# Reading a minibinder interface on an archaeal SprT-like protein

The target is a SprT-like domain-containing protein from Archaea.

Target sequence: MEQYLVPDFHQLREIVISKMRCFSDNSGNGIFSDIELSNLSRIELSYLSKNSVSRHGLTTNLDKSKRISINNCRVRLNRNLFQEKYLDYAEFVLFHEYIHCLGNFTHNREFRIIENLWPNKKEMNIIGKKLTRELQDSKSKWAWTCSKCGFIVRKSTRKFRSNYFHKECLGKLENIPIILPTKQEH

Starting minibinder: MPAPDVLFLVKDRKSAEEFASQRHDLRVGEVDDGGRFYLYPPFDDDGEAPDPADFDEEEIEELRRLALN

Folding the sequences together gives this model.
Amino acid sequence: MEQYLVPDFHQLREIVISKMRCFSDNSGNGIFSDIELSNLSRIELSYLSKNSVSRHGLTTNLDKSKRISINNCRVRLNRNLFQEKYLDYAEFVLFHEYIHCLGNFTHNREFRIIENLWPNKKEMNIIGKKLTRELQDSKSKWAWTCSKCGFIVRKSTRKFRSNYFHKECLGKLENIPIILPTKQEH
Amino acid sequence: MPAPDVLFLVKDRKSAEEFASQRHDLRVGEVDDGGRFYLYPPFDDDGEAPDPADFDEEEIEELRRLALN
């Protein structure tokens, strides 16, 4: 009988840190120190908004007056990662966020070199695009339309003051609800 | 990296840069036609400004304060 597990954050963290401990350079030296891994183990994990569409993971500072650092950050994960088909991807997402926590703030060349340590990174990117599409198809309830030229994009149901503009013509975008046709869009 | 097709315009570059520095998923871009500035996610730039669904209520309040009226 296949057992479906809903991993808690503790299990996910243990798996990812265990894999990170195994990464080594060409000389056999560990890529991540025991101090770094210990520091990561203390970072609080929580969920993103239940409506999150394109964010799978996010690292932010705890104290907004200070820069993001290992002692001033939190990691939030998309709760939709915690399905059987996405568990391997959830590990990669947490690894990606841990690279940020270790001081690699931007997605520059050095960040990508570290990120490429993850086995199957190319497959993980494909899975990530699939998850984003699934969330967009299920949650995009609005069309944002340009009043000047009719440009259209699908967005989530959440609205606040219209501050979105079409780049090409600088027309203000307006929200209209998507009325689903008789066929289901999938 | 191509610029997004949808811009979330901000009223002040400095405040937008400060907000973006608190997180890894947003950047500040500039519209060439007069020094206007916008926020965008670096990995979702195919015409996608920040989607409000990706933010909690506290973050939405900060975005409202940054928004160009």
């Amino acid at each position: 009988m296949e057992q479906y597990l809903v991993p808690d954050f503790h299990q996910l963290r243990e798996i990812v840190i265990s894999k990170m401990r195994c990464f080594s350079d060409n000389s056999g030296n560990g890529i991540f120190s025991d101090i770094e891994l210990s520091n990561l183990s203390r970072i609080e994990l929580s969920y993103l908004s239940k409506n999150s569409v394109s964010r799978h993971g996010l690292t932010t500072n705890l104290d907004k007056s200070k820069r993001i650092s290992i002692n001033n950050c939190r990691v939030r994960l998309n709760r939709n990662l915690f399905q059987e088909k996405y568990l391997d991807y959830a590990e990669f997402v947490l690894f990606h966020e841990y690279i940020h926590c270790l001081g690699n703030f931007t997605h520059n060349r050095e960040f990508r070199i570290i990120e490429n340590l993850w086995p199957n990174k190319k497959e993980m990117n494909i899975i990530g695009k699939k998850l984003t599409r699934e969330l967009q198809d299920s949650k995009s309830k609005w069309a944002w339309t340009c009043s000047k030229c009719g440009f259209i994009v699908r967005k989530s149901t959440r609205k606040f003051r219209s501050n979105y503009f079409h780049k090409e013509c600088l027309g203000k975008l307006e929200n209209i609800p998507i009325i689903l046709p008789t066929k289901q869009e999938h | 990296m191509p610029a997004p097709d949808v811009l979330f315009l901000v009223k002040d570059r400095k405040s937008a840069e400060e907000f973006a520095s608190q997180r890894h998923d947003l950047r500040v871009g500039e519209v060439d036609d007069g020094g206007r500035f916008y926020l965008y996610p670096p990995f979702d730039d195919d015409g996608e400004a920040p989607d409000p669904a990706d933010f909690d209520e506290e973050e939405i309040e900060e975005l409202r304060r940054l928004a160009l009226n």

All structures and binding changes here come from computer prediction, and none has been measured in the laboratory.

## 1. D5E and L9P

Binder loop residue Asp5 rests on target Phe151 and shares a backbone hydrogen bond with target Lys167. Leu9, just past the binder's first strand, packs against target Phe165 and hydrogen bonds through its backbone to target Asn163.

With both mutations, the modelled interface holds about steady, so the starting design remains the parent sequence, the best so far. Glu5 keeps the old contacts and adds a hydrogen bond to target His166, but nears the like-charged target Glu168. Pro9, which has no amide hydrogen, keeps the packing and loses the bonds to Asn163. Gains and losses may cancel.

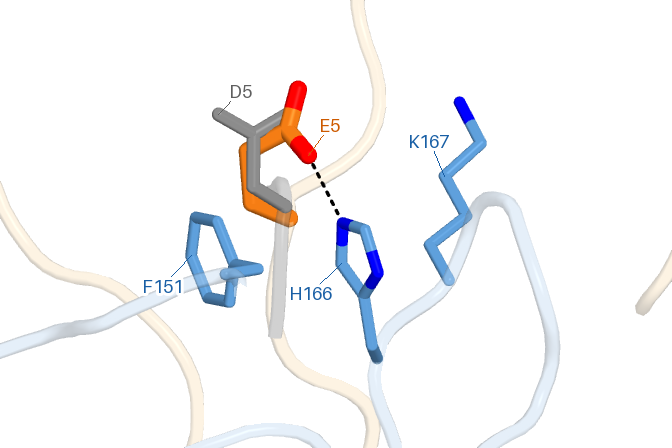
D5E beside target Phe151, His166 and Lys167, with the old side chain gray, the new one orange and target residues blue. Here and below, any dashes link polar atoms that lie close in one sampled model; a bond that most other predictions lack is treated as absent in the text.

## 2. F8P

Phe8, in the binder's first strand, lies against target Phe160, Asn163 and Tyr164.

Proline here is predicted to diminish binding, and the mutation is dropped. The variant cannot be placed on the target with confidence. Proline suits strands poorly and may disturb the neighbouring backbone pairing between binder Leu7 and target Phe165.

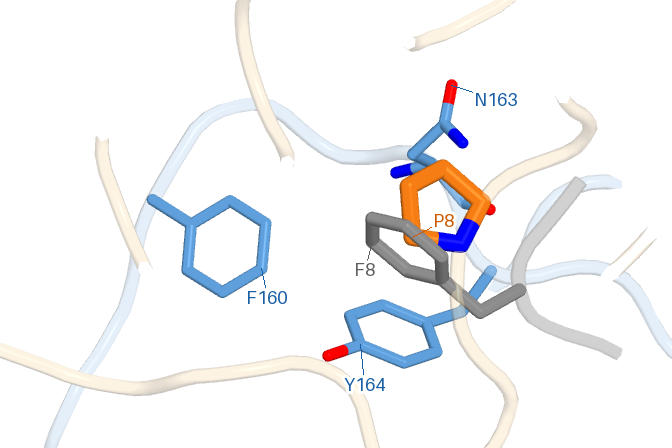
F8P laid onto the parent's pose, with target Phe160, Asn163 and Tyr164.

## 3. R27N and D54E

Arg27, in the binder's second strand, grazes target Thr106 and His107. Binder loop residue Asp54 hydrogen bonds to target Ser54 and forms a salt bridge with target Arg55.

The modelled interface deteriorates sharply, and neither mutation is kept. No reliable pose emerges. Glutamate preserves the charge but may be too long for the site Asp54 occupies, although R27N could also be responsible.

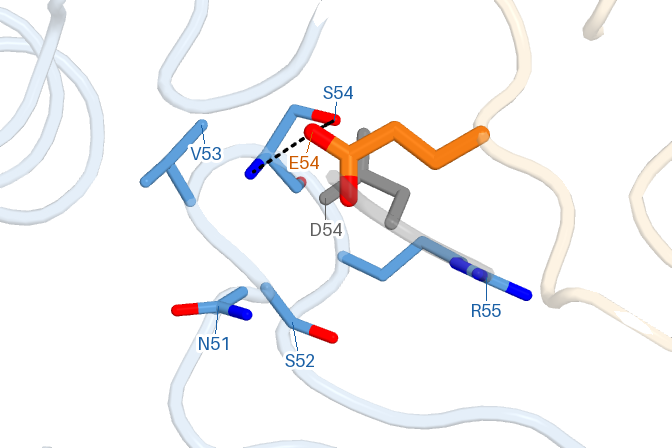
D54E with the target loop from Asn51 to Arg55.

## 4. D44A and P50N

Both positions lie in a long binder loop. Asp44 brushes target Ser54, while the backbone of Pro50 hydrogen bonds to target Tyr164.

Predicted binding is essentially unchanged, and the parent stays. Ala44 has no lasting contact, and Asn50 only skims target Arg55 and Tyr164. Binder Glu48 loses its salt bridge to target Lys155, while binder Asp51 gains a hydrogen bond to the backbone of target Ser156. The loop seems able to trade one contact for another.

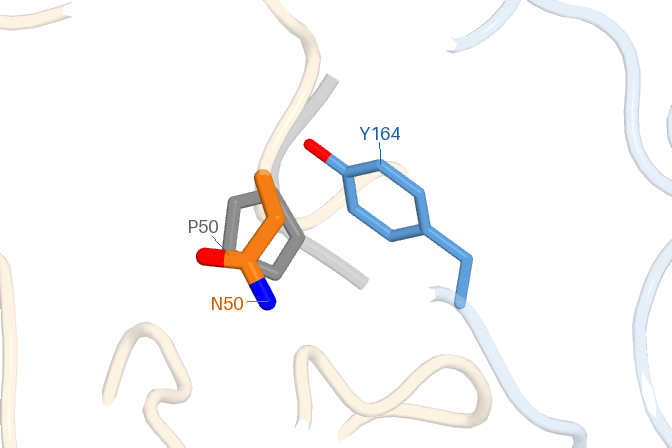
P50N beside target Tyr164.

## 5. H24S

His24, in the loop after the binder's first helix, packs among target Thr59, Ile68, His100 and Phe105 and hydrogen bonds to His100.

This variant is expected to be a stronger binder and becomes the parent sequence. Ser24 still touches Thr59 and His100, and now hydrogen bonds to target Glu97 and, through both backbone and side chain, to the backbone of Thr59. The smaller residue probably lets the loop settle against the target strand, where well-placed hydrogen bonds outweigh the lost ring packing.

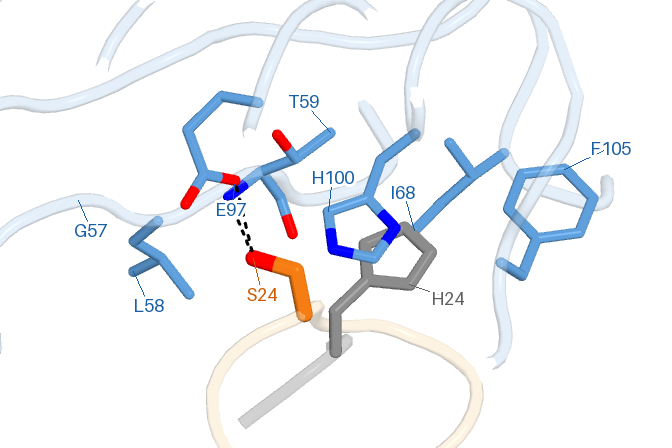
H24S with target residues including Thr59, Glu97, His100 and Phe105.

## 6. F8V and D33K

Binder Phe8 contacts target Phe160, Asn163 and Tyr164, whereas binder loop residue Asp33 has no regular partner on the target.

The modelled interface neither improves nor deteriorates appreciably, and the mutations are set aside. Val8 packs only on Tyr164, and Lys33 stays clear of the target. Valine, unlike proline, suits a strand, which suggests that backbone shape matters more here than an aromatic ring.

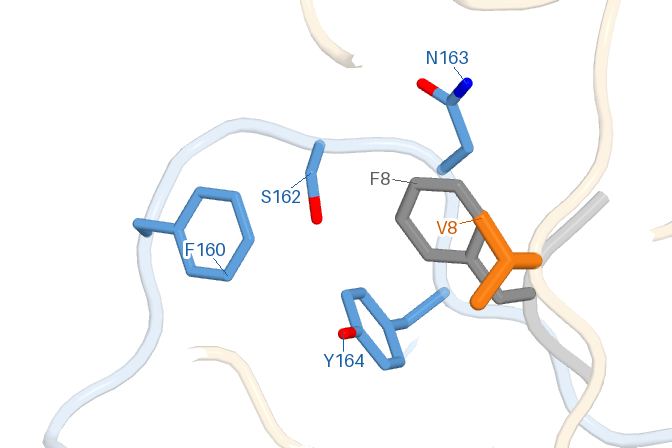
F8V with target Phe160, Ser162, Asn163 and Tyr164.

## 7. R36L

Arg36 sits in a binder loop and makes only glancing contact with target Leu170.

Leucine leaves predicted binding about where it was, so the parent is retained. Leu36 finds no steady partner. A hydrophobic side chain presumably gains nothing when it does not reach the hydrophobic surface nearby.

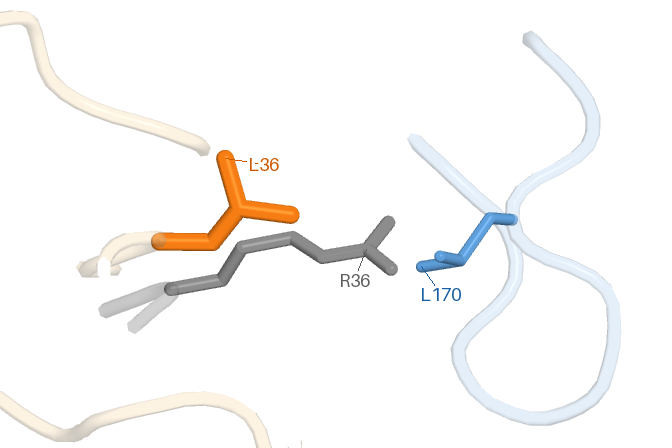
R36L near target Leu170.

## 8. D5E and I60L

Binder Asp5 pairs its backbone with target Lys167. Ile60, in the binder's second helix, leans on target Phe160.

Together these mutations are predicted to boost binding, and both join H24S in the parent sequence. Glu5 and Leu60 make the same contacts as their predecessors, so the contacts do not explain the gain. Leucine generally favors a helix more than isoleucine does, but neither mutation is tested alone.

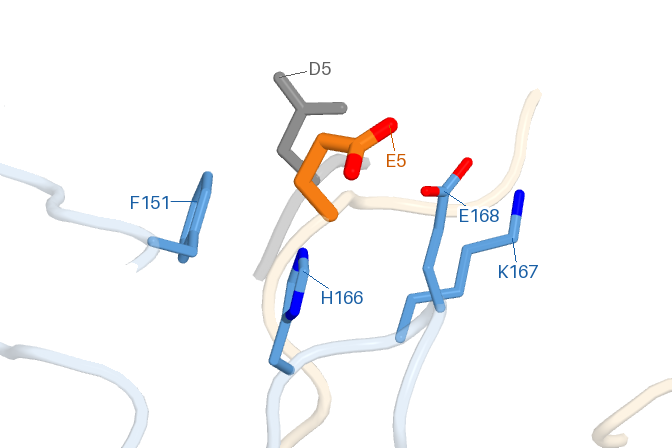
D5E with target Phe151, His166, Lys167 and Glu168.

## 9. P50R

Binder Pro50 offers its backbone for a hydrogen bond to target Tyr164.

With arginine the modelled interface deteriorates, and proline stays. Arg50 instead hydrogen bonds to the backbone of target Ser54 and lies against target Arg55. Since the Asn50 variant lost the Tyr164 bond without penalty, the likelier problem is a long, positive side chain beside another arginine.

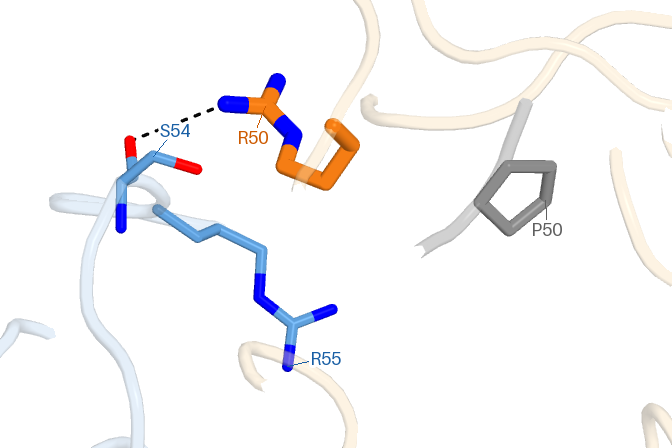
P50R near target Ser54 and Arg55, with the old binder laid onto the new pose.

## 10. P52N

Binder loop residue Pro52 nestles against target Trp144 and Phe160.

A weaker binder is expected, and the mutation is discarded. Asn52 keeps touching Phe160 and hydrogen bonds to target Thr157 and Arg158, but leaves Trp144. Nearby, binder Asp54 loses its bonds to the backbone of target Val53 and Ser54. Proline's rigid, nonpolar ring probably both suits the aromatic patch and holds the loop in position.

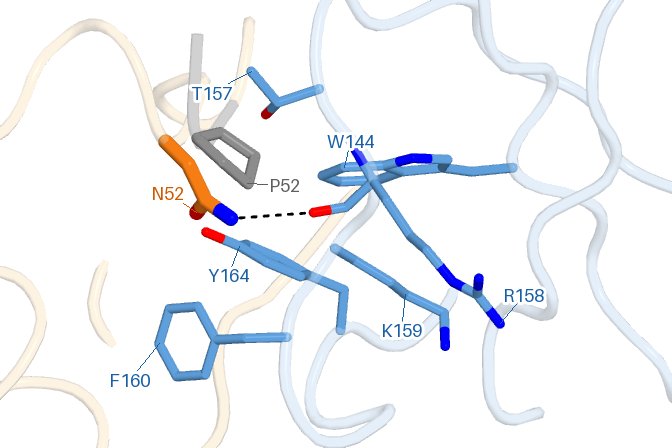
P52N with target residues including Trp144, Thr157, Arg158 and Phe160.

## 11. V6A and K14E

Val6, in the binder's first strand, packs against target Phe151, Tyr164 and Leu173. Lys14, in its first helix, has no consistent target contact.

The pair makes little difference to predicted binding and is not carried forward. Ala6 touches target Trp144 instead, and Glu14 remains out of contact. A new salt bridge from binder Asp51 to target Arg154 may help offset the lost packing.

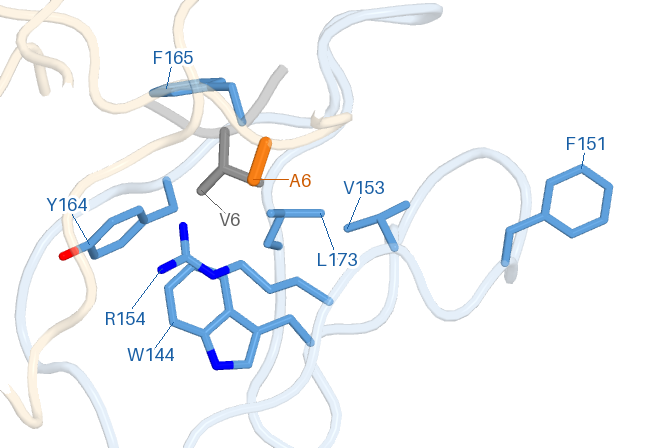
V6A with target residues including Trp144, Phe151, Tyr164 and Leu173.

## 12. F8I and A49L

Binder Phe8 now rests on target Asn163 and Tyr164, and binder loop residue Ala49 also touches Tyr164.

This combination is predicted to diminish binding greatly, so the parent stands. Both new residues pack on Tyr164, and the backbone of Leu49 bonds to target Ser54. Farther away, binder Ser24 loses its bond to target Glu97. Because the Val8 variant was tolerated, crowding by the larger Leu49 is a plausible cause, but the two mutations cannot be separated.

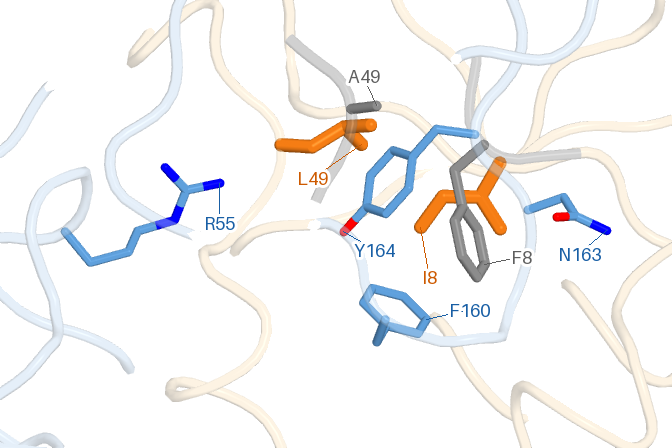
A49L and F8I with target Arg55, Phe160, Asn163 and Tyr164.

## 13. D45E

Asp45, in the long binder loop, makes no persistent contact with the target.

The modelled interface is about the same, and aspartate is kept. Glu45 finds no partner either, although binder Asp51 picks up a hydrogen bond to target Ser156. Lengthening a side chain while keeping its charge seems to matter little at such a peripheral site.

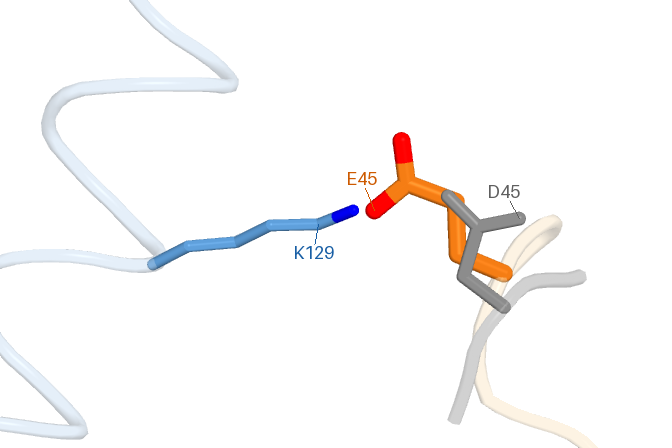
D45E near target Lys129.

## 14. L26N and R36E

Two binder loop residues change: Leu26, which just reaches target Arg55, and Arg36, which just reaches target Leu170.

The variant is expected to be a weaker binder and is not adopted. Asn26 still grazes Arg55, and Glu36 has no stable contact, so their own contacts explain little. Binder Asp54 does lose a bond to the backbone of target Ser54. Leu26 may support the binder's fold, though the charge reversal at position 36 could also contribute.

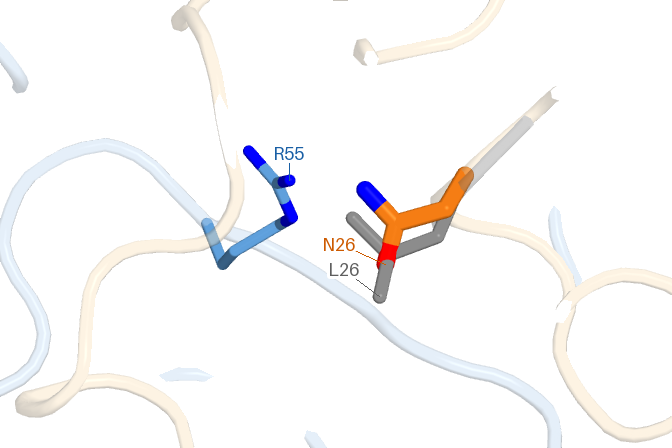
L26N beside target Arg55.

## 15. R23T

Binder loop residue Arg23 packs on target Leu58 while sitting close to the like-charged target Arg76.

Threonine is predicted to diminish binding, so arginine remains. Thr23 touches target Thr60 instead of Leu58. Binder Asp25 stops packing on target Arg55, and binder Glu59 loses its salt bridge to Arg76. Arginine's long hydrocarbon stem against Leu58 is apparently worth more than any repulsion costs.

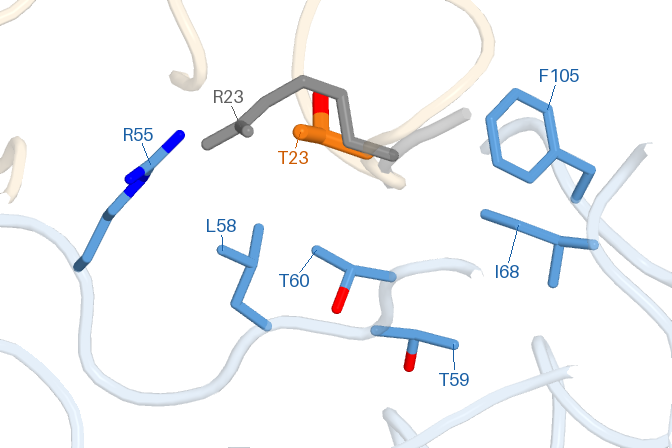
R23T with target residues including Arg55, Leu58, Thr59 and Thr60.

## 16. E5W and R27W

Binder Glu5 shares a backbone hydrogen bond with target Lys167, and binder Arg27 lightly touches target His107.

Adding the tryptophans makes the modelled interface deteriorate, and both are rejected. Trp5 keeps the backbone bond without gaining any packing, while Trp27 settles on target Thr106. Large rings may find too little hydrophobic surface at these sites, but the responsible position is unclear.

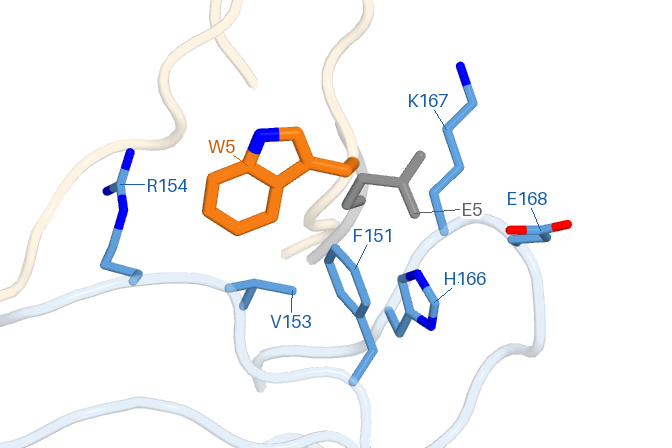
E5W with target residues including Phe151, His166, Lys167 and Glu168.

## 17. S15E and P41L

Ser15, in the binder's first helix, makes no steady target contact. Pro41, in the long loop, only skims target Arg55.

The modelled interface improves, and both mutations are kept. Glu15 stays away from the target, while Leu41 packs on Arg55. Binder Pro42 gains a backbone hydrogen bond to target His107, and binder Arg27 bonds to the backbone of target Phe105. Leucine may cover the arginine's stem and let the loop shift, though glutamate could also help by stabilizing the helix.

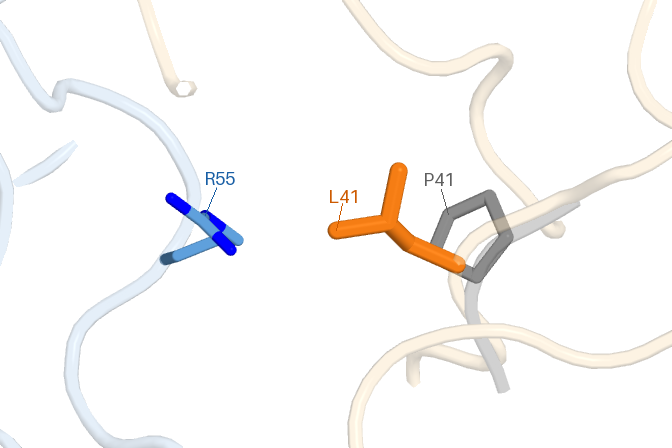
P41L beside target Arg55.

## What the target wants from a binder

The best design carries D5E, S15E, H24S, P41L and I60L. Its modelled interface is confident, and it is expected to be a much stronger binder than the starting design.

Final sequence: MPAPEVLFLVKDRKEAEEFASQRSDLRVGEVDDGGRFYLYLPFDDDGEAPDPADFDEEELEELRRLALN

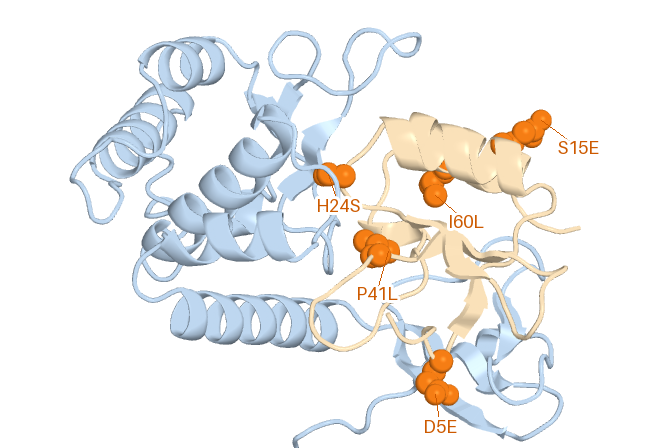
The whole final complex, with the target pale blue, the binder pale orange and side chains that differ from the start as orange spheres.

The predictions favor a binder strand that pairs with the target backbone, through binder Glu5 with target Lys167 and binder Leu7 with target Phe165. Nonpolar residues at binder positions 6, 8 and 9 cover target Tyr164, Phe165 and their surroundings, and variants with smaller side chains at 6 or 8 can hold their own. Binder Pro52 is preferred against target Trp144 and Phe160.

The clearest single gain is a small hydrogen-bonding residue, serine, at binder position 24, facing target Thr59, Glu97 and His100. Next to it, the long side chain of binder Arg23 lies on target Leu58. Target Arg55 takes both charge and packing, with salt bridges from binder Asp25 and Glu59 and contact from binder Leu41 and Phe55. Binder Asp54 grips the backbone of the same target loop, while binder Asp56 and Glu59 pair with target Arg76.

The predictions argue against proline at binder position 8, threonine at 23, arginine at 50 and asparagine at 52. With less certainty, because these mutations come in pairs, they also discourage enlarging Ala49, lengthening Asp54, making Leu26 polar, and placing tryptophan at positions 5 and 27.